# Side-chain swaps in a minibinder against a Chloroflexota DUF385 protein

The target was a DUF385 domain-containing protein from Chloroflexota.

Target sequence: MSDNKAVIPPYVNAAMKFILRSPLHGMVSETITVITFTGRKSGKTYSTPVSYSQKGNQVIIFTDGRWSKNLIGGAPVRLRIRGKDYSGWADLVADDKELMANMLVEHLNVVRRDAQYYNVTFDEAGNPRMDEISRAVDHVVMIRVTLK

Starting binder: FSEETKEAVQEGAQEGYELMEKVVKEMRAAGSTEEQVEAAIDAFMIAFRAGQKALDEIGFWDD

The two are predicted to dock like this:
């Protein structure tokens, strides 16, 4: 068997891995999506803009909006990201406060402008203050969308 | 709420998001800094959150 994709030099692959693993990949932030979901009573389609961050194959959303109740028990959704539509499965997390706190820290490091909405400030090292994170997770739910 | 009203609100949310996308795209094409772009996104996000809160209060969502 010959070289399968021999036109891609190994140093290009290494450089791509380095860039994707560095904090520089997040400098140009697209952090707002439109989530589309089905109303659990009417079956009607609803859409709303929300902030998001991406962790691997998952899109992370925090919200205090009542629309999120339509996702209880899990639901299919669509996300419009950078002009493209993606299908996914949304799981709503409201009870696991430690998980929510850890994920909110990661989320706010990506969507830093949203910290004001959760009354979370950053310390001198740029880290979210954990007492404020703990308080914030009592007032929101987390939605994890697994993309297909 | 009537189907007409639900459709109008959904269309408004989509149009608001599309306007934000257009504004950001035009700002970047005109050479705006990412700090200026973030400020514009923040202004849109404030408006989106206000609209969501108003819809919450009138029981709009199918919750």
């Amino acid at each position: 068997m010959s070289d399968n994709k021999a036109v891609i030099p190994p140093y290009v692959n290494a450089a791509m891995k380095f860039i994707l693993r560095s904090p520089l990949h997040g400098m140009v932030s697209e952090t707002i999506t439109v989530i589309t979901f089905t109303g659990r009573k009417s079956g009607k389609t609803y859409s709303t803009p929300v902030s998001y961050s991406q962790k691997g194959n998952q899109v992370i959303i925090f919200t205090d909006g009542r629309w999120s109740k339509n996702l209880i028990g899990g639901a299919p959704v669509r996300l419009r990201i950078r002009g493209k539509d993606y299908s996914g499965w949304a799981d709503l997390v409201a009870d696991d406060k430690e998980l929510m706190a850890n994920m909110l820290v990661e989320h706010l490091n990506v969507v830093r402008r949203d910290a004001q909405y959760y009354n979370v400030t950053f310390d001198e090292a740029g880290n979210p203050r954990m007492d404020e994170i703990s308080r914030a997770v009592d007032h929101v739910v987390m939605i994890r969308v697994t993309l297909k | 709420f009537s189907e007409e009203t639900k459709e109008a609100v959904q269309e408004g949310a989509q149009e608001g998001y599309e306007l934000m996308e257009k504004v950001v795209k035009e700002m970047r094409a005109a050479g705006s800094t990412e700090e200026q772009v973030e400020a514009a996104i923040d202004a849109f996000m404030i408006a989106f959150r206000a609209g969501q809160k108003a819809l919450d209060e009138i029981g709009f969502w199918d919750d």

Nothing here was measured; all structures and outcomes were predicted.

## E7->K + D62->M

Binder E7 formed a salt bridge with target K44, while D62, in the binder's tail, hydrogen-bonded to the target's R40–S42 loop. With both swaps in place, the target was predicted to be engaged about as well as by the starting baseline, which stayed.

K7 had no steady partner, and M62 moved against target R66 and K69. Binder D63 picked up hydrogen bonds to target S42 and Y46, possibly covering for the lost aspartate.

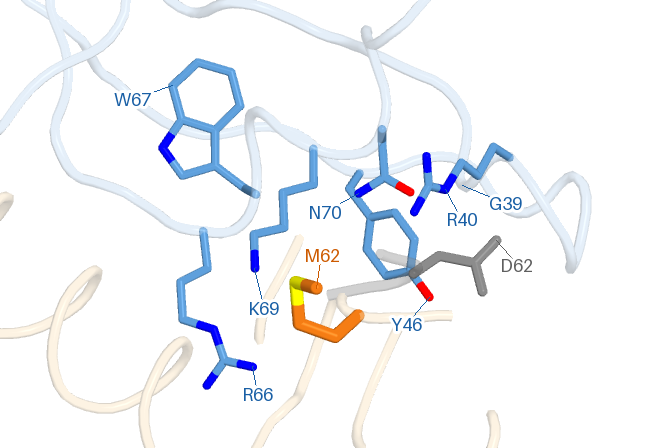
D62->M near target R40, Y46, R66 and K69, with the old side chain gray, the new one orange and target residues blue. Here and below, any dashes link polar atoms that lie close in one sampled model; the text follows the consensus of the predictions, so the two can differ.

## E3->D + Q14->M

On the binder's first helix, E3 grazed target K44 and Q14 hydrogen-bonded to target S47. When these swaps went in, predicted affinity rose, and this design became the baseline.

D3 formed a salt bridge with target K44, and M14 lay against target V34 and R80. Binder E18 also paired with that arginine. Methionine plausibly suited the nonpolar valine and arginine stem, although either swap could have supplied the gain.

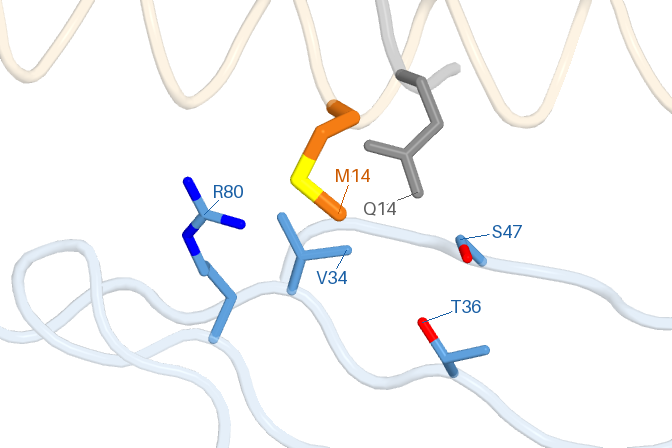
Q14->M beside target V34, S47 and R80.

## E34->L + D42->Q

On the second helix, binder E34 brushed target L20 and D42 rested against target R113. Relative to the baseline, the pair was predicted to bind about the same, and it was dropped.

L34 found no lasting contact, and Q42 only skimmed target R113 and Q116. Neither position seemed to contribute much here.

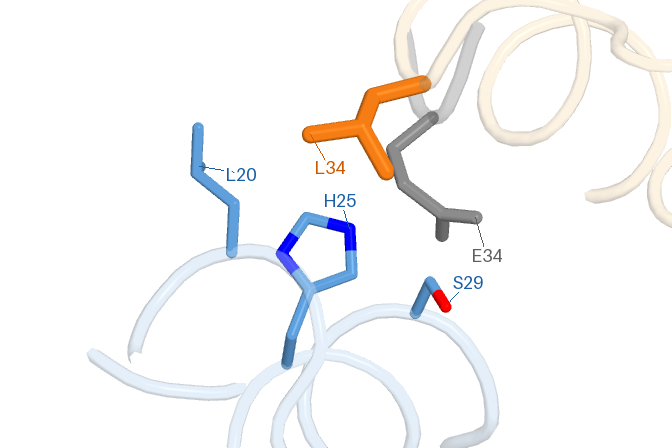
E34->L near target L20, H25 and S29.

## A13->F + M45->Y

Binder A13 sat against target S47 and P49, and M45 against target I32 and V50. Computed affinity with the two aromatics was maintained, so the baseline stood.

F13 touched target P49, while Y45 kept the methionine's partners and added target S51 and Y117. The wider contact brought no evident benefit.

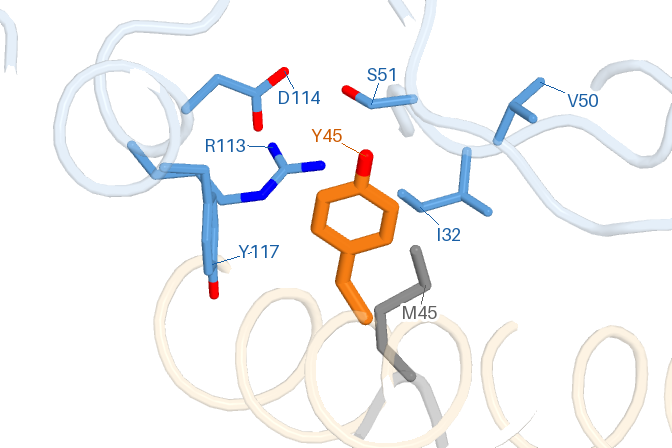
M45->Y among target I32, V50, S51 and Y117.

## I46->Q + Q52->Y

Binder I46 scarcely reached target Y117, whereas Q52 hydrogen-bonded to target T48 and the P49 backbone. The swaps were expected to weaken binding and were left out.

Q46 engaged target Y117, but Y52 lost the bond to target P49 and the pose shifted. The ring may have fitted poorly where a slim amide had been.

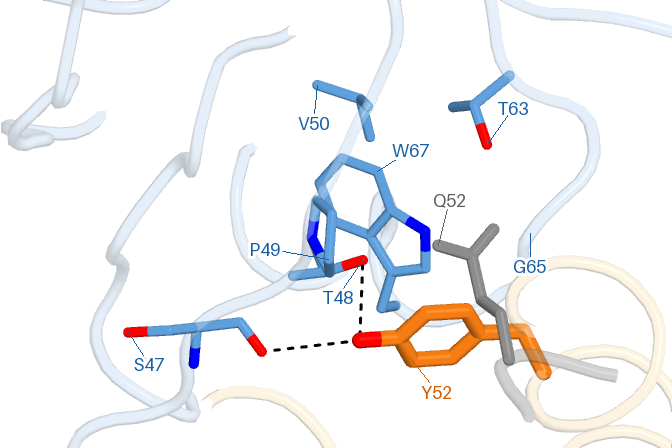
Q52->Y beside target T48, P49 and W67.

## D42->N

Binder D42 leaned on target R113. With asparagine there, the modelled binder engaged the target about as well as the baseline, which was retained.

N42 hydrogen-bonded to target Q116 instead, suggesting that the negative charge was dispensable.

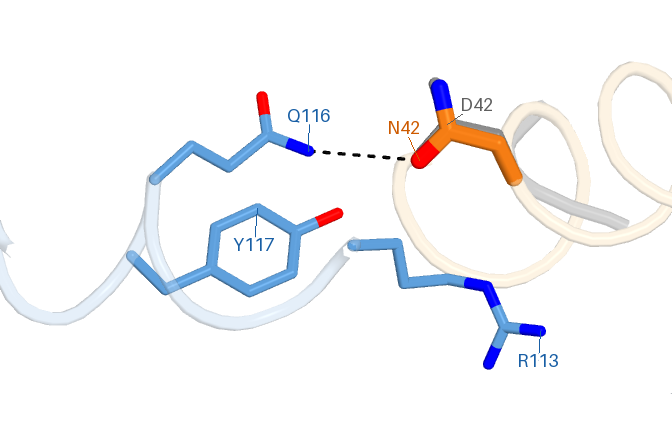
D42->N near target R113, Q116 and Y117.

## Q10->N + D42->E

Binder Q10 lay along target strand residues T45 and S47, and D42 against target R113. Putting in both swaps raised predicted affinity and gave a new baseline.

N10 hydrogen-bonded to the backbone of target T45 and S47, and E42 to target Q116. The shorter amide probably matched the strand's backbone better, though its effect was not isolated.

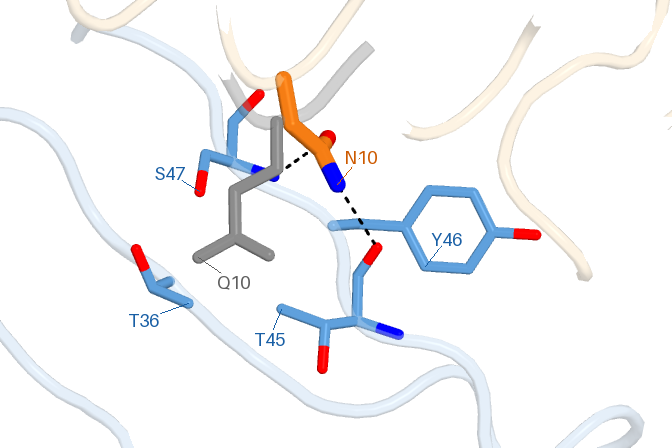
Q10->N along target T45, Y46 and S47.

## Q52->I + W61->I

Binder Q52 hydrogen-bonded to target T48, P49 and W67, while W61 nestled among target F37, Y46, T48, R66 and W67. Against the baseline, this design was predicted to bind worse and was discarded.

I52 could not make those hydrogen bonds, and I61 kept only the aromatic neighbours. Lost polar pairing and a less filled pocket could both have mattered.

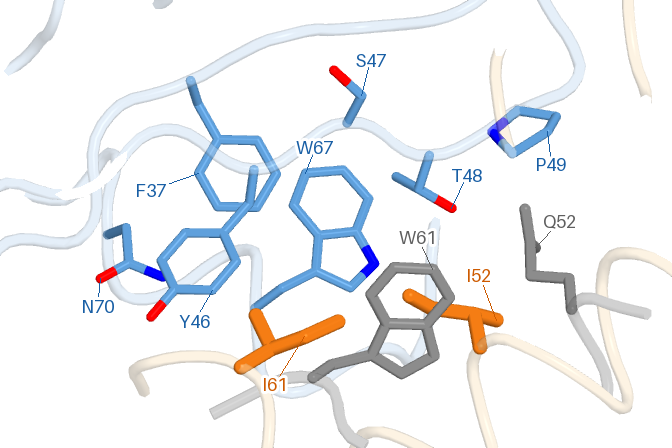
Q52->I + W61->I with target F37, Y46, T48 and W67.

## V9->I + A13->S

Binder V9 had no stable target contact, and A13 lightly touched target V34 and S47–P49. Computed affinity worsened, so neither swap was kept.

I9 still had no steady partner, and S13 remained a glancing contact. The contacts did not explain the drop.

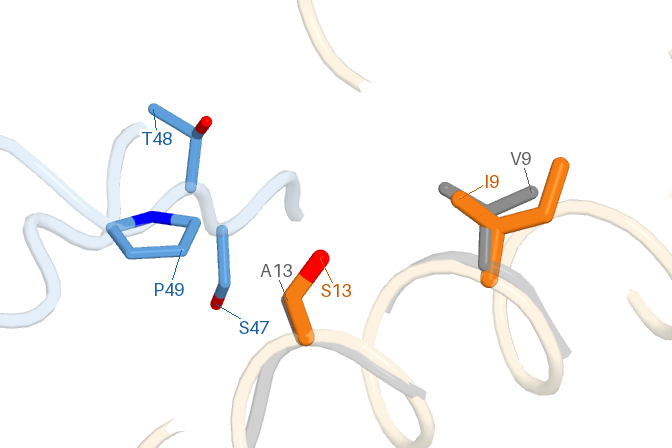
V9->I + A13->S near target S47, T48 and P49.

## E21->L + D56->V

Binder E21 touched target R82 and hydrogen-bonded to the target's G83 backbone; binder D56 bonded to the backbone of target R66. The pair was expected to weaken binding greatly and was rejected.

Both hydrogen bonds vanished, and binder W61 lost contact with target R66. Valine, unable to make the bond and poorly suited to helices, may have unsettled the nearby tail, but this design could not separate the swaps.

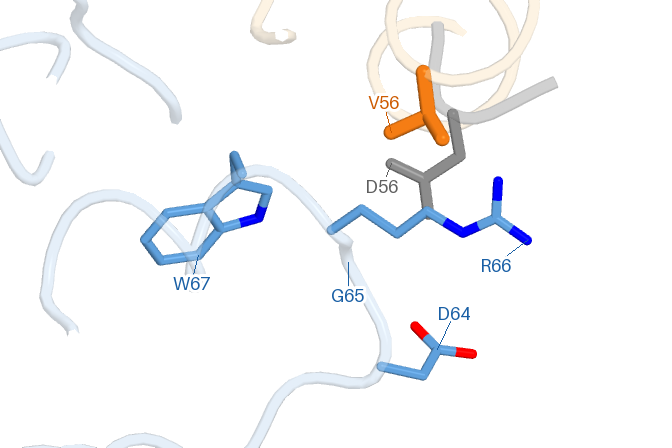
D56->V beside target G65, R66 and W67.

## E38->Q + R49->Y

Binder E38 formed a salt bridge with target R113, and R49 rested on target Y117. With both replaced, predicted engagement was worse than for the baseline, which stayed.

Q38 touched target S29 instead, while Y49 remained on target Y117. The lost charge pair was a plausible cost, though removing the arginine may also have hurt.

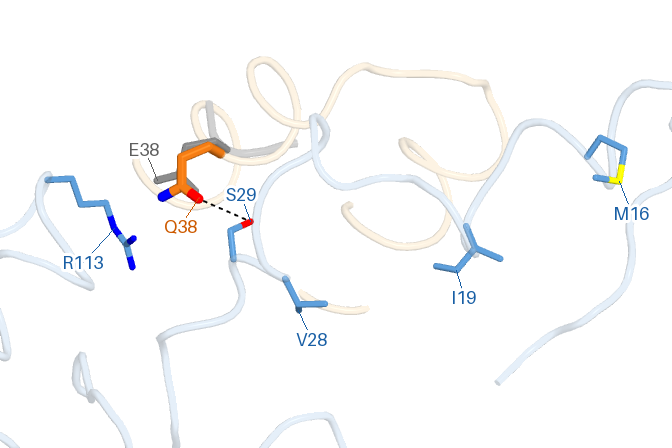
E38->Q near target V28, S29 and R113.

## Q52->D

Binder Q52 linked target T48, W67 and the P49 backbone through hydrogen bonds. When aspartate went in, predicted affinity fell, so glutamine stayed.

D52 only grazed target T48, G65 and W67. Shorter and lacking a side-chain donor, it probably could not reproduce the network, which tyrosine and isoleucine had also disrupted.

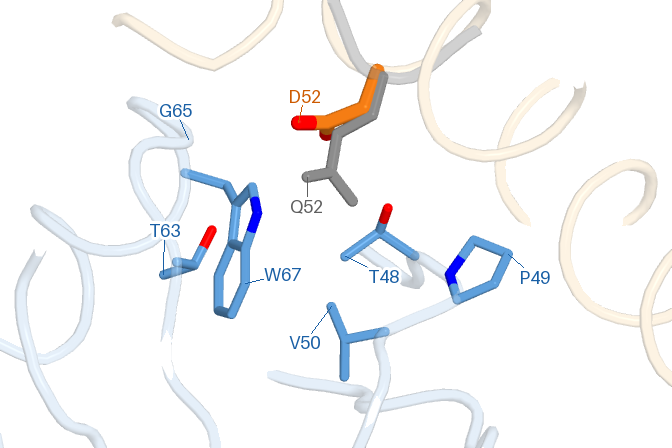
Q52->D among target T48, P49, G65 and W67.

## E38->Y + R49->P

These swaps replaced binder E38, paired with target R113, and binder R49, lying on target Y117. Relative to the baseline, the design was predicted to bind far worse and was dropped.

No reliable bound arrangement emerged, so there were no contacts to interpret. Proline, which interrupts helical hydrogen bonding, may have distorted the second helix.

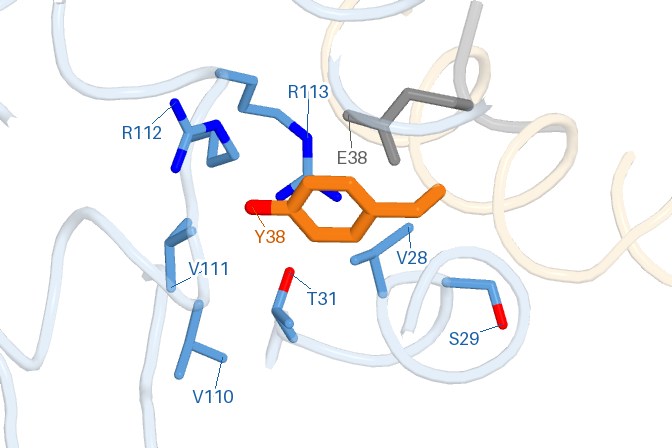
E38->Y laid onto the baseline's pose, near target V28, S29 and R113.

## W61->F

Binder W61 occupied the pocket around target F37, Y46 and W67. Computed affinity with phenylalanine held, and the baseline kept tryptophan.

F61 retained those aromatic partners and target T48, losing target R66. A smaller ring apparently sufficed.

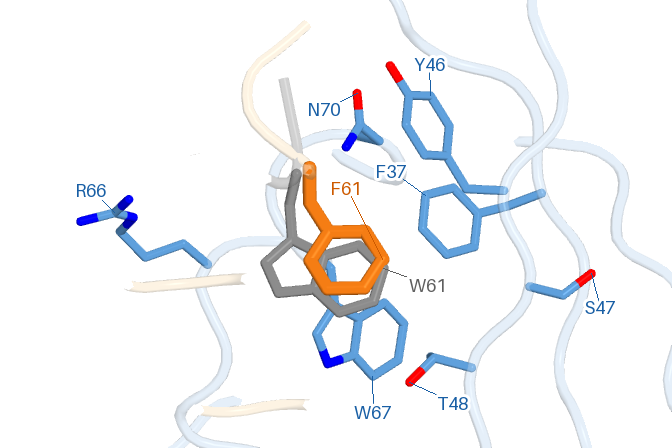
W61->F among target F37, Y46, T48 and W67.

## Y17->D + E38->Y

Binder Y17 covered target I32–V34 and R80 and hydrogen-bonded to the target backbone at R80 and R82; binder E38 paired with target R113. The swaps were expected to weaken binding and were not carried forward.

D17 touched only target V34. Y38 spread over target A15, I19, V28 and R113, which seemingly could not repay the loss of both the ring at 17 and the salt bridge.

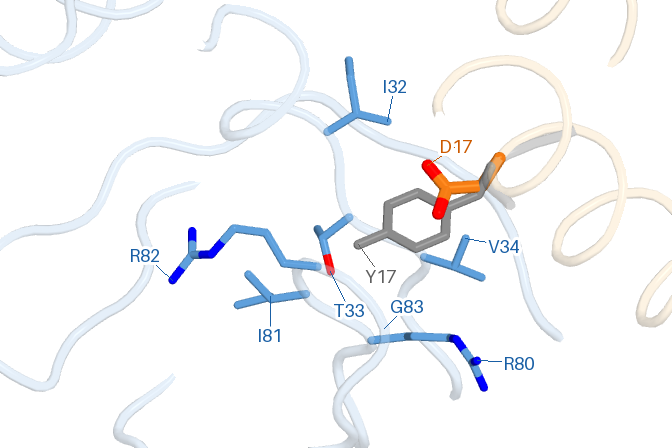
Y17->D beside target I32, V34, R80 and R82.

## M14->D + R49->L

Binder M14 lay against target V34 and R80, and R49 against target Y117. With these swaps, modelled engagement was far worse, and the baseline stood.

L49 still touched target Y117, but D14 hardly reached target V34 or S47. A short, charged residue probably suited that patch poorly, although the leucine could have shared the blame.

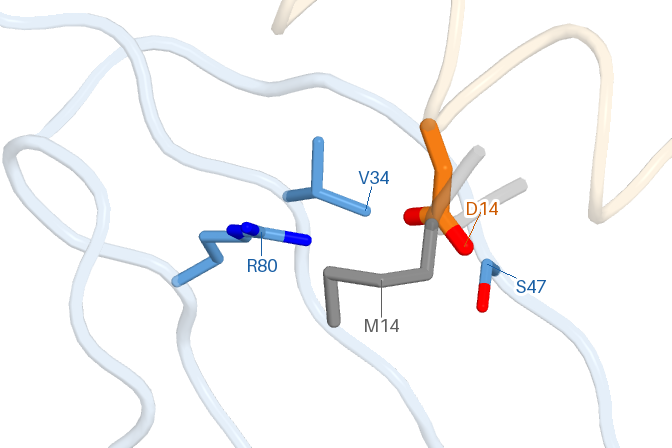
M14->D near target V34, S47 and R80.

## D63->E

The binder's last residue, D63, formed a salt bridge with target R66 and contacted target R40 and K69. When it became glutamate, predicted affinity held, leaving the baseline unchanged.

E63 kept only target K69, so the other terminal contacts appeared to matter little.

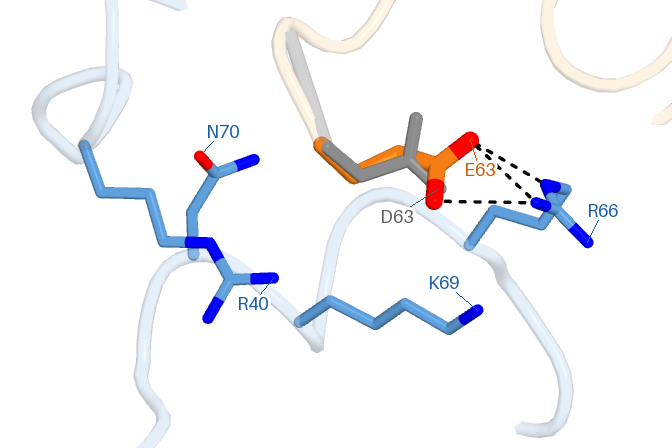
D63->E near target R40, R66 and K69.

## E42->N + M45->D

Binder E42 hydrogen-bonded to target Q116, and M45 sat among target I32, R113 and Y117. Compared with the baseline, this design was predicted to bind better and replaced it.

N42 kept the bond. D45 still touched target I32 but lay near the like-charged target D114, normally a liability. However, binder R49 gained a salt bridge to that aspartate and a hydrogen bond to target S51, which may have outweighed the repulsion.

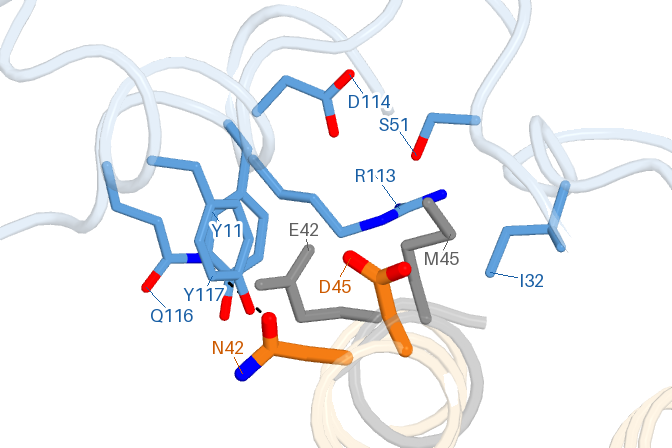
E42->N + M45->D with target I32, S51, D114 and Q116.

## E21->L

In this baseline, binder E21 sat close to another acid, target E30. Computed affinity with leucine improved, and the swap was kept.

L21 rested against target E30, probably relieving repulsion, while binder R28 and E34 gained contacts with target M27. The earlier large drop with E21->L + D56->V could therefore have reflected the valine, or the hydrogen bond that E21 made in that older baseline.

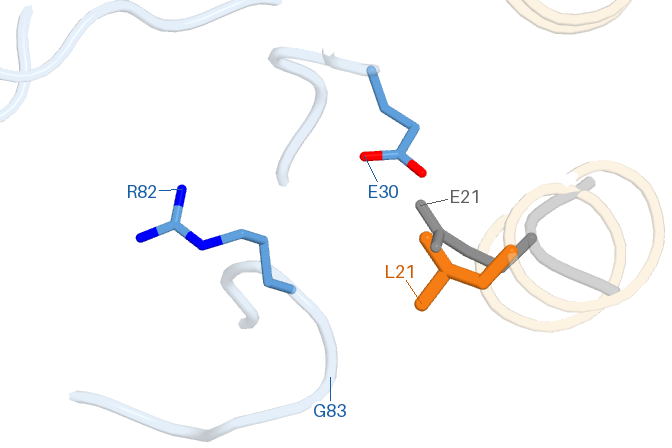
E21->L near target E30, R82 and G83.

## E3->D + Q10->N + Q14->M + E21->L + D42->N + M45->D

That last design was the best overall, with a confidently modelled interface and far better predicted binding than the start.

Final binder: FSDETKEAVNEGAMEGYELMLKVVKEMRAAGSTEEQVEAAINAFDIAFRAGQKALDEIGFWDD

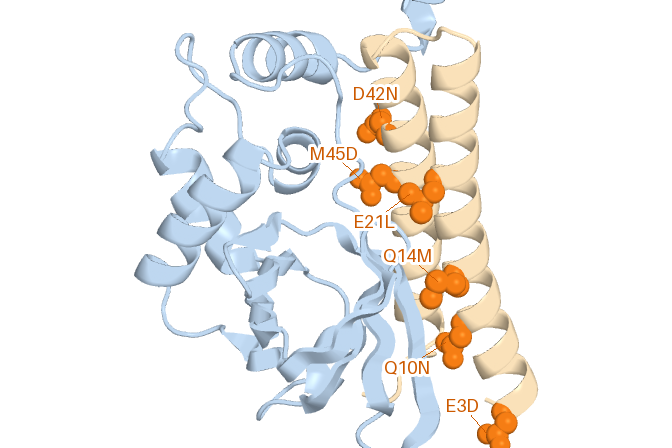
The final complex, with the target pale blue, the binder pale orange and side chains changed from the start as orange spheres.

On the binder's first helix, the predictions favored a short amide at 10 for the target's T45–S47 backbone, plus methionine at 14 and tyrosine at 17 over target V34 and R80. They also favored aspartate at 3 near target K44 and leucine at 21 beside target E30.

On the second helix, the favored binder residues were E38 opposite target R113, R49 reaching target D114 alongside N42 and D45, Q52 bonding to target T48, P49 and W67, and D56 at the target's R66 backbone. In the tail, either tryptophan or phenylalanine served at 61. Many of these preferences came from paired swaps; those at 21, 52 and 61 had support from single ones.

The predictions argued against replacing binder Q52 and, less directly, against aspartate at 14 or 17, valine at 56, proline within the second helix, and removing the charges at 38 and 49. Extra aromatic bulk at 13 and 45 brought no predicted gain.